Side-chain swaps in an antibody Fv against a stress responsive A/B barrel domain

The target was a stress responsive A/B barrel domain: MIKHIVMWTLKEKAEGASKKENIAKMKAMLESLEDKIEEIKAFEVGVNYNDSKAAHDLLLYSEFEDKDALARYQVHPDHVKVAEFVRAVTEDRAVVDYQL

The starting binder was an antibody Fv: VH: EVQLVQSGAEVKKPGSSVKVSCKASGGPLIYYTISWVRQAPGQGLEWMGGIFQLLDDTNYAQKFQGRVTITADESTSTAYMELSSLRSEDTAVYYCARLPLTPSDKKGSWGQGTLVTVSS VL: NFMLTQPHSVSESPGKTVTISCTRSSGDIELHKIYWYQQRPGSAPTTVIYRNNQRASGVPDRFSGSIDSSSNSASLTISGLKTEDEADYYCQSYDHSLDASVFGGGTKLTVL

Predicted structure:
């Protein structure tokens, strides 16, 4: 089982909307993928509640059967559509992929 | 919690169209996939289509392709389902629903249903 | 695409346990999410189980969901049956090839 964990910070304004609004949109778009992409075994989107210097704004926790499933997820047409919006509204992205 | 309230019952003649509304409260509709599901008398649930406005994602069941149009109005938090070329077999209760898709929404929501009767 | 097949009806006595099956016609059920809905007479459906085995808010713990890969089926199990459990039950899953939701035919539970 592969764990795919991503954290983002969002731009203060992008796509005609505030950071707060874009966080809500991004969460909704990411969550819409869980039932559309069969490779996804677990999927959780968390919004940061604690404003600190090291804080990011939004987290994705996801699980996949293996590395090939993760690769198929990343090129899935619905993921590509969401990723376009994500790139437009985010400032920084950090990723950890691991296997236990 | 999201609540879905639908427009009232309708009686229609064969060959006409019906447009059922579904107003969301408790949050903007654009954050949800809204599905339309119908149930003929004594029958099971039949998915007709759904809309997720943020991704411009509208999908229809093959059976209804060409007769159903699903839209949403962001400013009023209202989704619409229009079914054209009505037949007597289209007599059913029409539901809008937010099916449970997210870890943060474990319950989903269904509208109260709208009875559409098609009679000559 | 695929179909979800449920028994037309099941019955059991109060206090007993019933299991309602939902068999997927093609594709491995373990690769998909199964949802269960309860519909009492004259009412809209409500969610009982989401994502195979997770209870919806407010659903008693006597309701449970499971997946059996060998029979390619999902099950809704209701223990300690009460008369208010008498309802129609539907399973549902997403068809990725058609971007569509698929409902099972429904099962009428009678509590005798």
């Amino acid at each position: 089982m592969i764990k795919h964990i991503v954290m983002w910070t969002l731009k203060e304004k992008a796509e005609g909307a505030s950071k707060k609004e874009n966080i809500a949109k991004m969460k909704a778009m990411l969550e819409s993928l869980e039932d559309k992409i069969e490779e996804i075994k677990a999927f959780e989107v968390g919004v940061n509640y604690n404003d600190s210097k090291a804080a990011h704004d939004l987290l994705l926790y996801s699980e996949f059967e293996d590395k090939d499933a993760l690769a198929r997820y990343q090129v899935h047409p619905d993921h590509v559509k969401v990723a376009e919006f994500v790139r437009a509204v985010t400032e920084d992205r950090a990723v950890v992929d691991y296997q236990l | 919690e999201v609540q879905l309230v639908q427009s009232g019952a309708e009686v229609k003649k064969p060959g006409s169209s019906v447009k059922v509304s579904c107003k969301a409260s408790g949050g903007p509709l654009i954050y949800y996939t809204i599905s339309w599901v119908r149930q003929a008398p004594g029958q099971g649930l039949e998915w007709m289509g759904g809309i997720f406005q943020l991704l411009d994602d509208t999908n229809y069941a093959q059976k209804f392709q060409g007769r159903v149009t699903i839209t949403a109005d962001e400013s009023t938090s209202t989704a619409y389902m229009e079914l054209s070329s009505l037949r007597s077999e289209d007599t059913a209760v029409y539901y809008c629903a937010r099916l449970p898709l997210t870890p943060s929404d474990k319950k989903g929501s269904w509208g109260q249903g709208t009875l559409v009767t098609v009679s000559s | 695409n695929f179909m979800l097949t449920q028994p037309h009806s099941v019955s059991e006595s109060p206090g007993k346990t019933v299991t309602i099956s939902c068999t997927r016609s093609s594709g491995d059920i373990e690769l998909h999410k199964i949802y269960w809905y309860q519909q009492r007479p004259g009412s809209a459906p409500t969610t009982v189980i989401y994502r195979n085995n997770q209870r919806a808010s407010g659903v008693p713990d006597r309701f449970s969901g499971s997946i059996d890969s060998s029979s390619n089926s999902a099950s809704l199990t209701i223990s300690g049956l009460k008369t208010e459990d008498e309802a129609d039950y539907y399973c549902q899953s997403y068809d990725h090839s058609l971007d569509a939701s698929v409902f099972g035919g429904g099962t009428k539970l009678t509590v005798l």

The site lay mainly along a helical stretch of the target. Target A24, K25, A28 and M29, with nearby V82, offered a largely nonpolar surface to the heavy chain (HC). The charged run of target E34, D35 and K36, and the loop after it, faced mostly the light chain (LC). Numbering is sequential along each chain and follows no antibody convention.

All structures and outcomes here were predicted by computation, and real binding may differ. Each variant was made from, and compared with, the current lead, which at first was the starting design.

(1) With HC F52K installed, the Fv was predicted to be an inferior binder. In CDR-H2, the phenylalanine ring had rested against target A28, M29 and S32. The lysine variant could not be placed reliably on the target, so its contacts were unknown. Replacing a flat, nonpolar ring with a flexible, charged chain probably suited this helix face poorly.

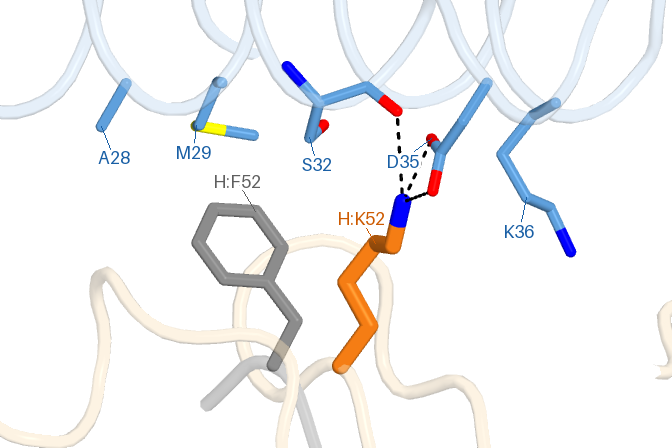
HC F52K beside target A28, M29 and S32, with the old side chain in gray, the new one in orange and target residues in blue. Dashes in these pictures mark polar contacts in a single prediction; the description keeps to bonds found in a majority of the models.

(2) Variant LC Y35F was classed by the prediction as affinity-lowering. This CDR-L1 tyrosine had formed a hydrogen bond with target D35. Phenylalanine keeps the ring but lacks the hydroxyl, which suggested that the polar tip mattered in the starting design, although no dependable model of the new complex was available to confirm it.

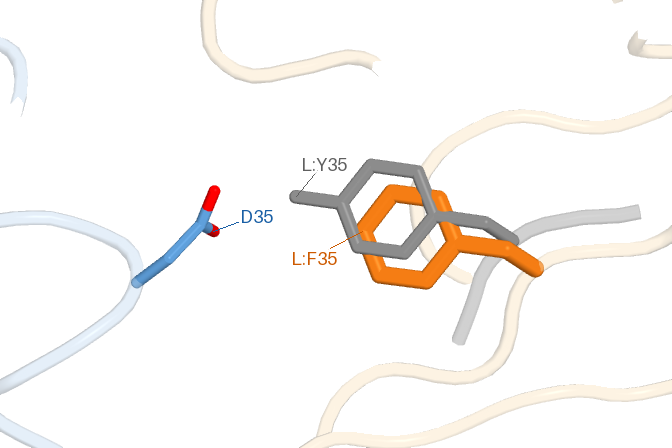
LC Y35F, shown with target D35.

(3) Upon the swap LC H96W, the complex was expected to form less readily. From CDR-L3, the histidine had hydrogen-bonded to the backbone of target D35 and K36 while lying against K36, I37 and E38. The variant's binding geometry was uncertain. Bonds to backbone demand precise placement, and the larger indole may have been unable to reproduce it.

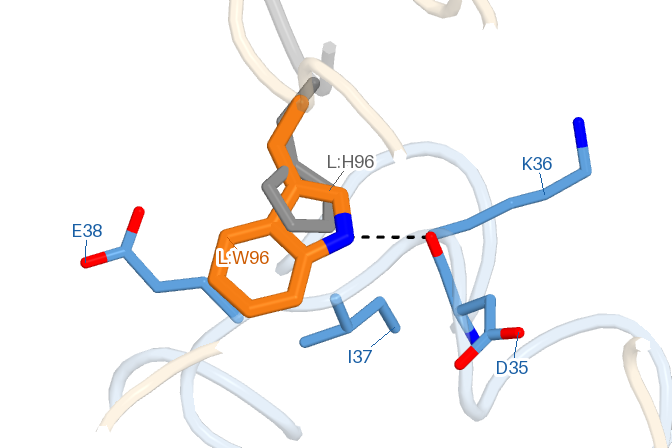
LC H96W next to target D35, K36, I37 and E38.

(4) In the presence of HC Y31H, modelled binding appeared diminished. The CDR-H1 tyrosine had covered target A24, K25 and A28, where two methyl groups and a lysine's hydrocarbon stem can seat an aromatic ring. Histidine gave no trustworthy arrangement; being smaller and more polar, it plausibly covered this patch less well.

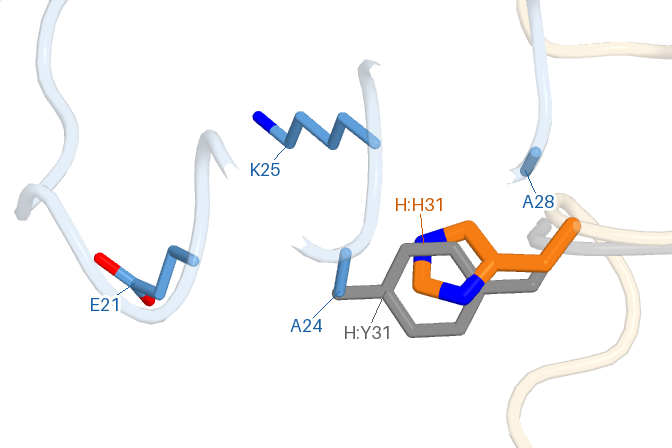
HC Y31H with target E21, A24, K25 and A28.

(5) Next came HC Y31V, which tended to worsen predicted binding. Again, nothing definite emerged in place of the tyrosine's packing on target A24, K25 and A28. Valine is nonpolar but short, so the two swaps at this position together implied a need for a large ring with enough reach.

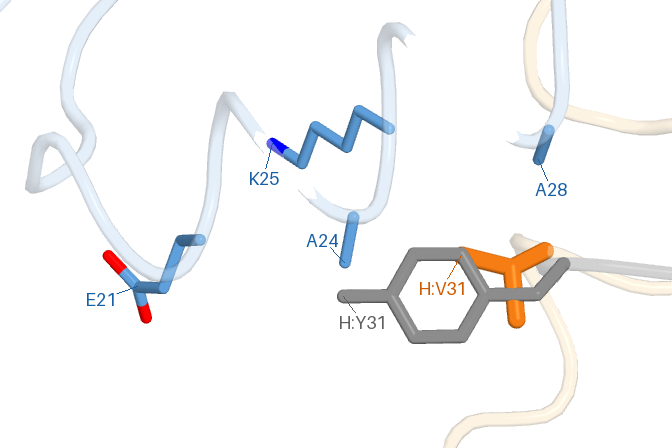
HC Y31V beside target E21, A24, K25 and A28.

(6) Computed engagement of the target by the HC L54W variant waned. The CDR-H2 leucine had nestled against target K25 and M29, whereas the tryptophan variant found no convincing placement. Both side chains are hydrophobic, making size or shape the likelier difficulty. The starting design remained the current lead.

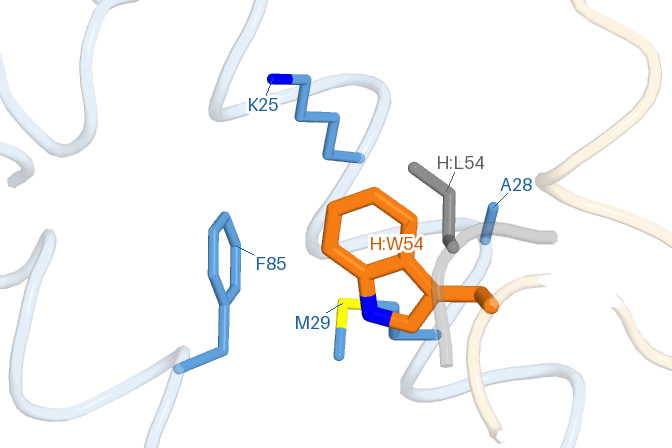
HC L54W among target K25, A28, M29 and F85.

(7) With LC Y94R installed, the Fv was predicted to be a far superior binder. The CDR-L3 tyrosine had leaned on target D35 and K36. Arginine kept the packing on D35 and added a salt bridge to it, while HC P103 came against target E34. Hydrogen bonds from LC Y35 to target D35 and from LC H96 to the backbone of target K36 were lost, but the new charge pair apparently outweighed them. This variant became the current lead.

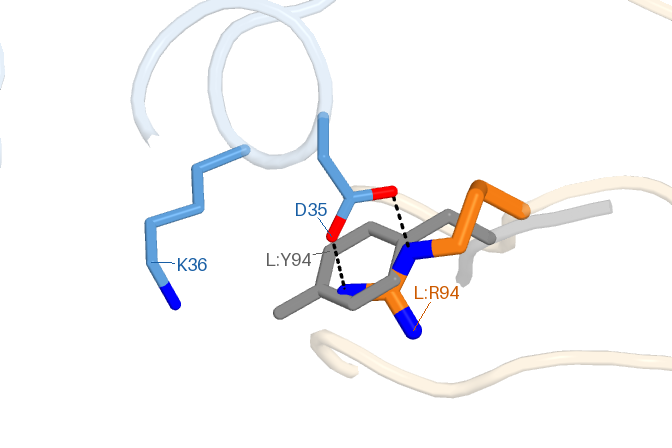
LC Y94R with target D35 and K36.

(8) Variant LC K33W was computed to be affinity-lowering. In the current lead, this CDR-L1 lysine donated a hydrogen bond to the backbone of target I40. Tryptophan merely grazed target E34. The swap thus exchanged a directed polar bond, and a positive charge near an acidic surface, for a marginal contact, which probably accounted for the decline.

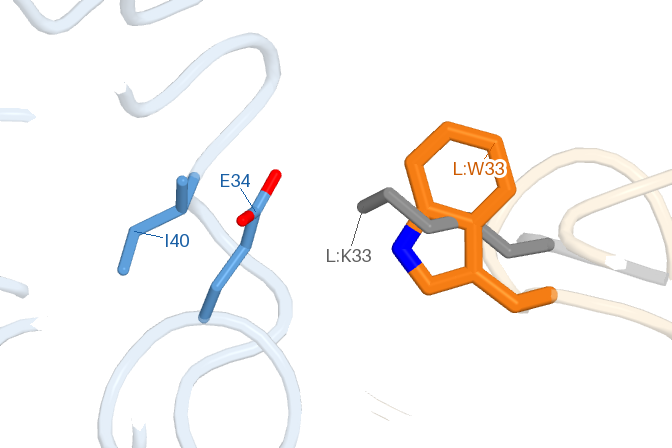
LC K33W near target E34 and I40.

(9) Upon the swap HC L55Y, the complex was expected to form far less readily. This CDR-H2 leucine had fitted against target M29, K81 and V82, bridging two helical segments, and it also made a backbone hydrogen bond with K81. No reliable complex was obtained with tyrosine, whose long, rigid ring may have been too much for that space.

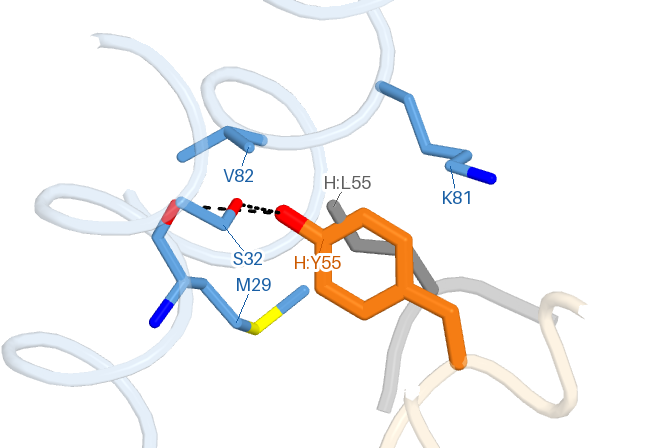
HC L55Y among target M29, S32, K81 and V82.

(10) In the presence of LC R94H, predicted binding appeared diminished. Histidine still lay against target D35, but the salt bridge was gone, and a new hydrogen bond from HC S104 to target K27 did not make up the difference. Tyrosine and the mostly neutral histidine both supplied packing here, so arginine's advantage seemed to lie in its charge. It was retained.

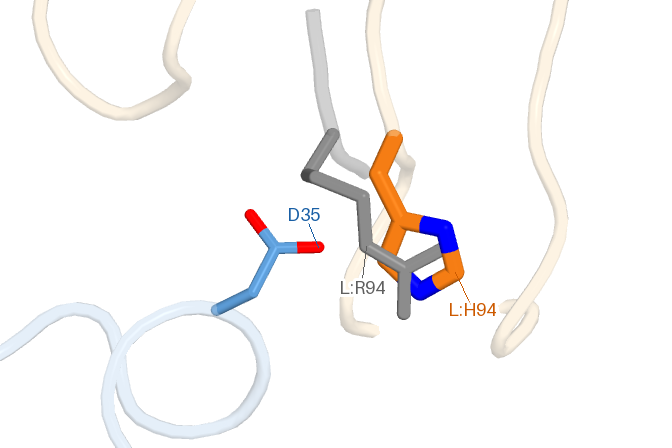
LC R94H, shown with target D35.

(11) The swap HC L55D tended to worsen modelled binding. Aspartate kept the packing and backbone hydrogen bond with target K81 and gained a salt bridge to target K36, but it gave up the leucine's contacts with target M29 and V82. An added ion pair was apparently worth less here than well-fitted nonpolar packing, perhaps because a carboxylate is costly to strip of water.

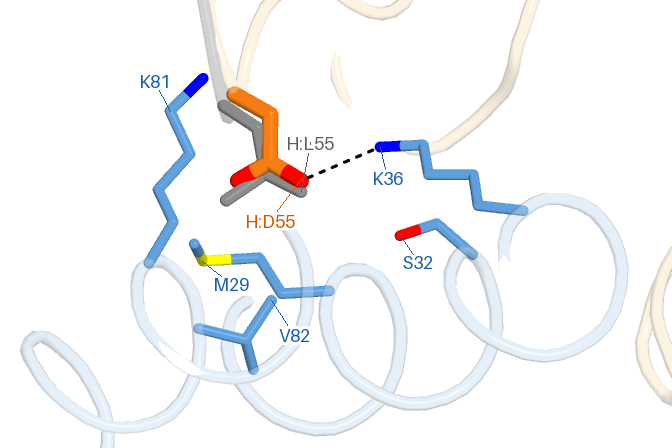
HC L55D with target M29, K36, K81 and V82.

(12) Predicted engagement of the target by the LC R51N variant persisted essentially unchanged. The CDR-L2 arginine had formed a salt bridge with target E34, whereas asparagine made no lasting contact, and HC P103 also left E34. However, LC K33 now paired with that glutamate, and this replacement may have cushioned the loss. The swap was not carried forward.

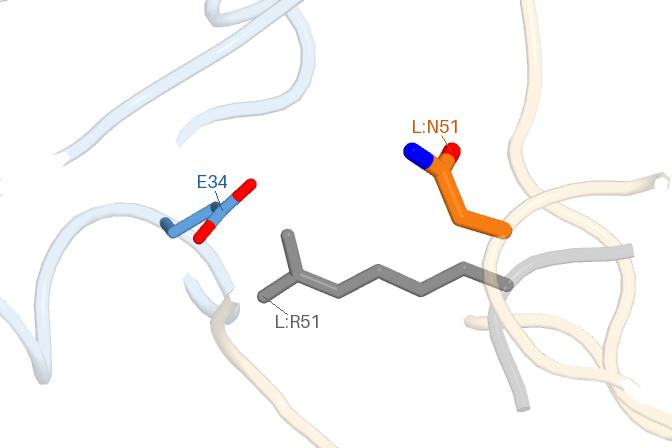
LC R51N beside target E34.

(13) With LC L31K installed, the Fv was expected to be a superior binder. At the rim of the site, the CDR-L1 leucine had only brushed target K41, and lysine made similarly faint contact with target K41 and E65. Elsewhere, LC K33 settled against target E34 as HC P103 withdrew from it. Extra positive charge near acidic residues may have helped, but the contacts did not clearly explain the gain. LC Y94R+L31K became the current lead.

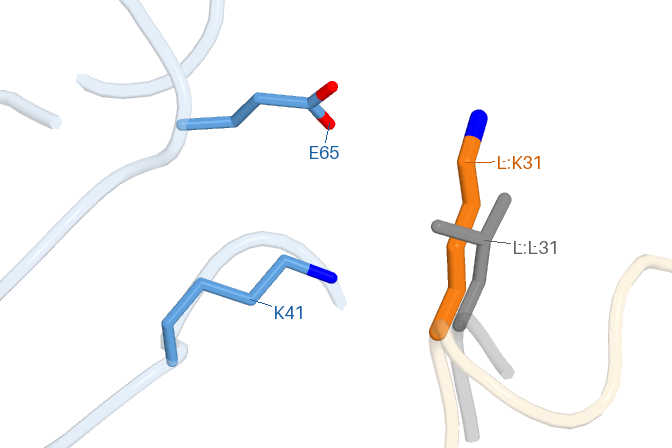
LC L31K near target K41 and E65.

(14) Variant LC D28P was modelled as roughly affinity-preserving. Neither aspartate nor proline held a stable contact with the target from this CDR-L1 position. A close approach of like charges, LC D99 and target D78, disappeared without evident benefit, and the current lead kept its aspartate.

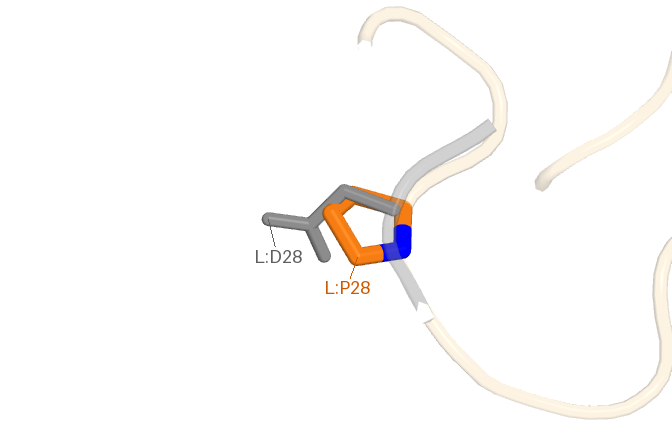
LC D28P, with no target residue close enough to be drawn.

(15) Upon the swap HC F52W, the complex was predicted to form far less readily. The phenylalanine's seat on target A28, M29 and S32 gave way to an undetermined arrangement, and the swap was dropped. Since both a charged chain and a larger aromatic ring had fared worse here, the position seemed to select for shape as well as nonpolar character.

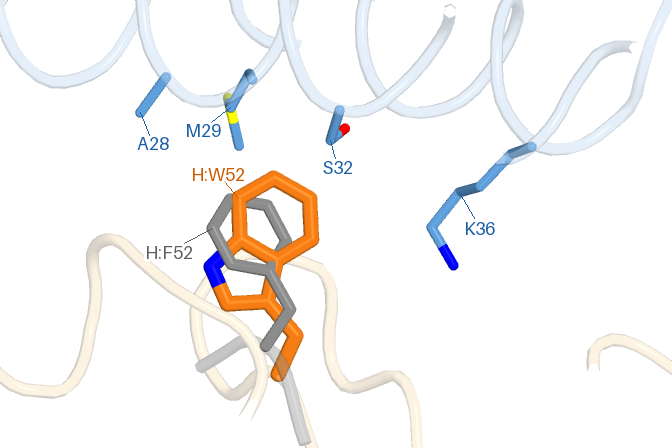
HC F52W beside target A28, M29, S32 and K36.

(16) In the presence of LC S101L, computed binding appeared greatly enhanced. The CDR-L3 serine had made no persistent target contact, and leucine only just reached target D35. The larger changes lay elsewhere: LC Y35 regained its hydrogen bond to target D35, LC K33 bonded to the backbone of target E34, and HC P103 packed against E34 again. Leucine may therefore have acted indirectly, steadying the surrounding loops. The swap was kept.

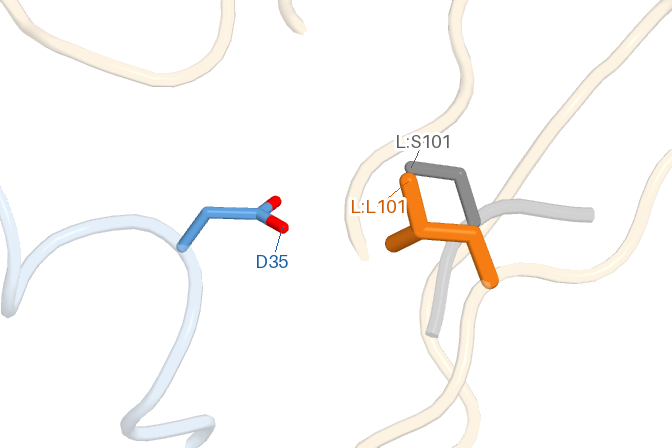
LC S101L, shown with target D35.

The best design overall was LC Y94R+L31K+S101L, which had a confidently modelled interface and was predicted to bind far better than the start: VH: EVQLVQSGAEVKKPGSSVKVSCKASGGPLIYYTISWVRQAPGQGLEWMGGIFQLLDDTNYAQKFQGRVTITADESTSTAYMELSSLRSEDTAVYYCARLPLTPSDKKGSWGQGTLVTVSS VL: NFMLTQPHSVSESPGKTVTISCTRSSGDIEKHKIYWYQQRPGSAPTTVIYRNNQRASGVPDRFSGSIDSSSNSASLTISGLKTEDEADYYCQSRDHSLDALVFGGGTKLTVL

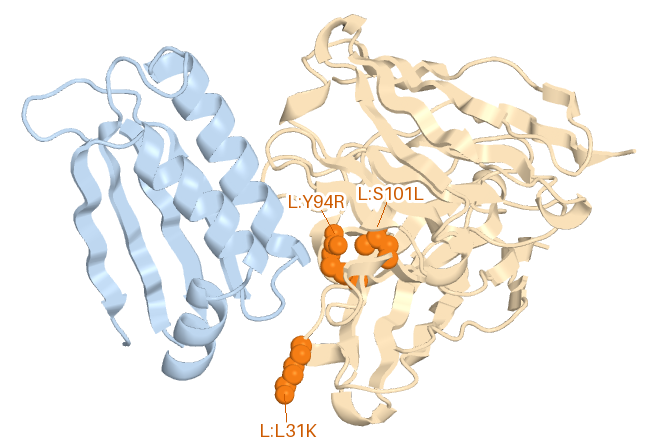
The whole final complex, with the target in pale blue, the binder in pale orange and the side chains that differ from the start as orange spheres.

On the target's nonpolar helix face, the predictions favored closely fitted HC side chains: tyrosine at 31 over target A24, K25 and A28, phenylalanine at 52 over target A28, M29 and S32, and leucines at 54 and 55 around target M29. They disfavored smaller residues at HC 31, charge at HC 52 or 55, and extra bulk at HC 54 and especially at HC 52 and 55.

Around target E34 and D35, they favored positive charge and hydrogen bonding from the LC: above all arginine at 94, supported by tyrosine at 35, with lysine at 33 and histidine at 96 bonding to the target backbone. Tryptophan suited neither of the last two positions, whereas the salt bridge from LC R51 appeared replaceable. The predictions also favored lysine at LC 31 and leucine at LC 101, which scarcely met the target themselves but may have helped their neighbors to do so.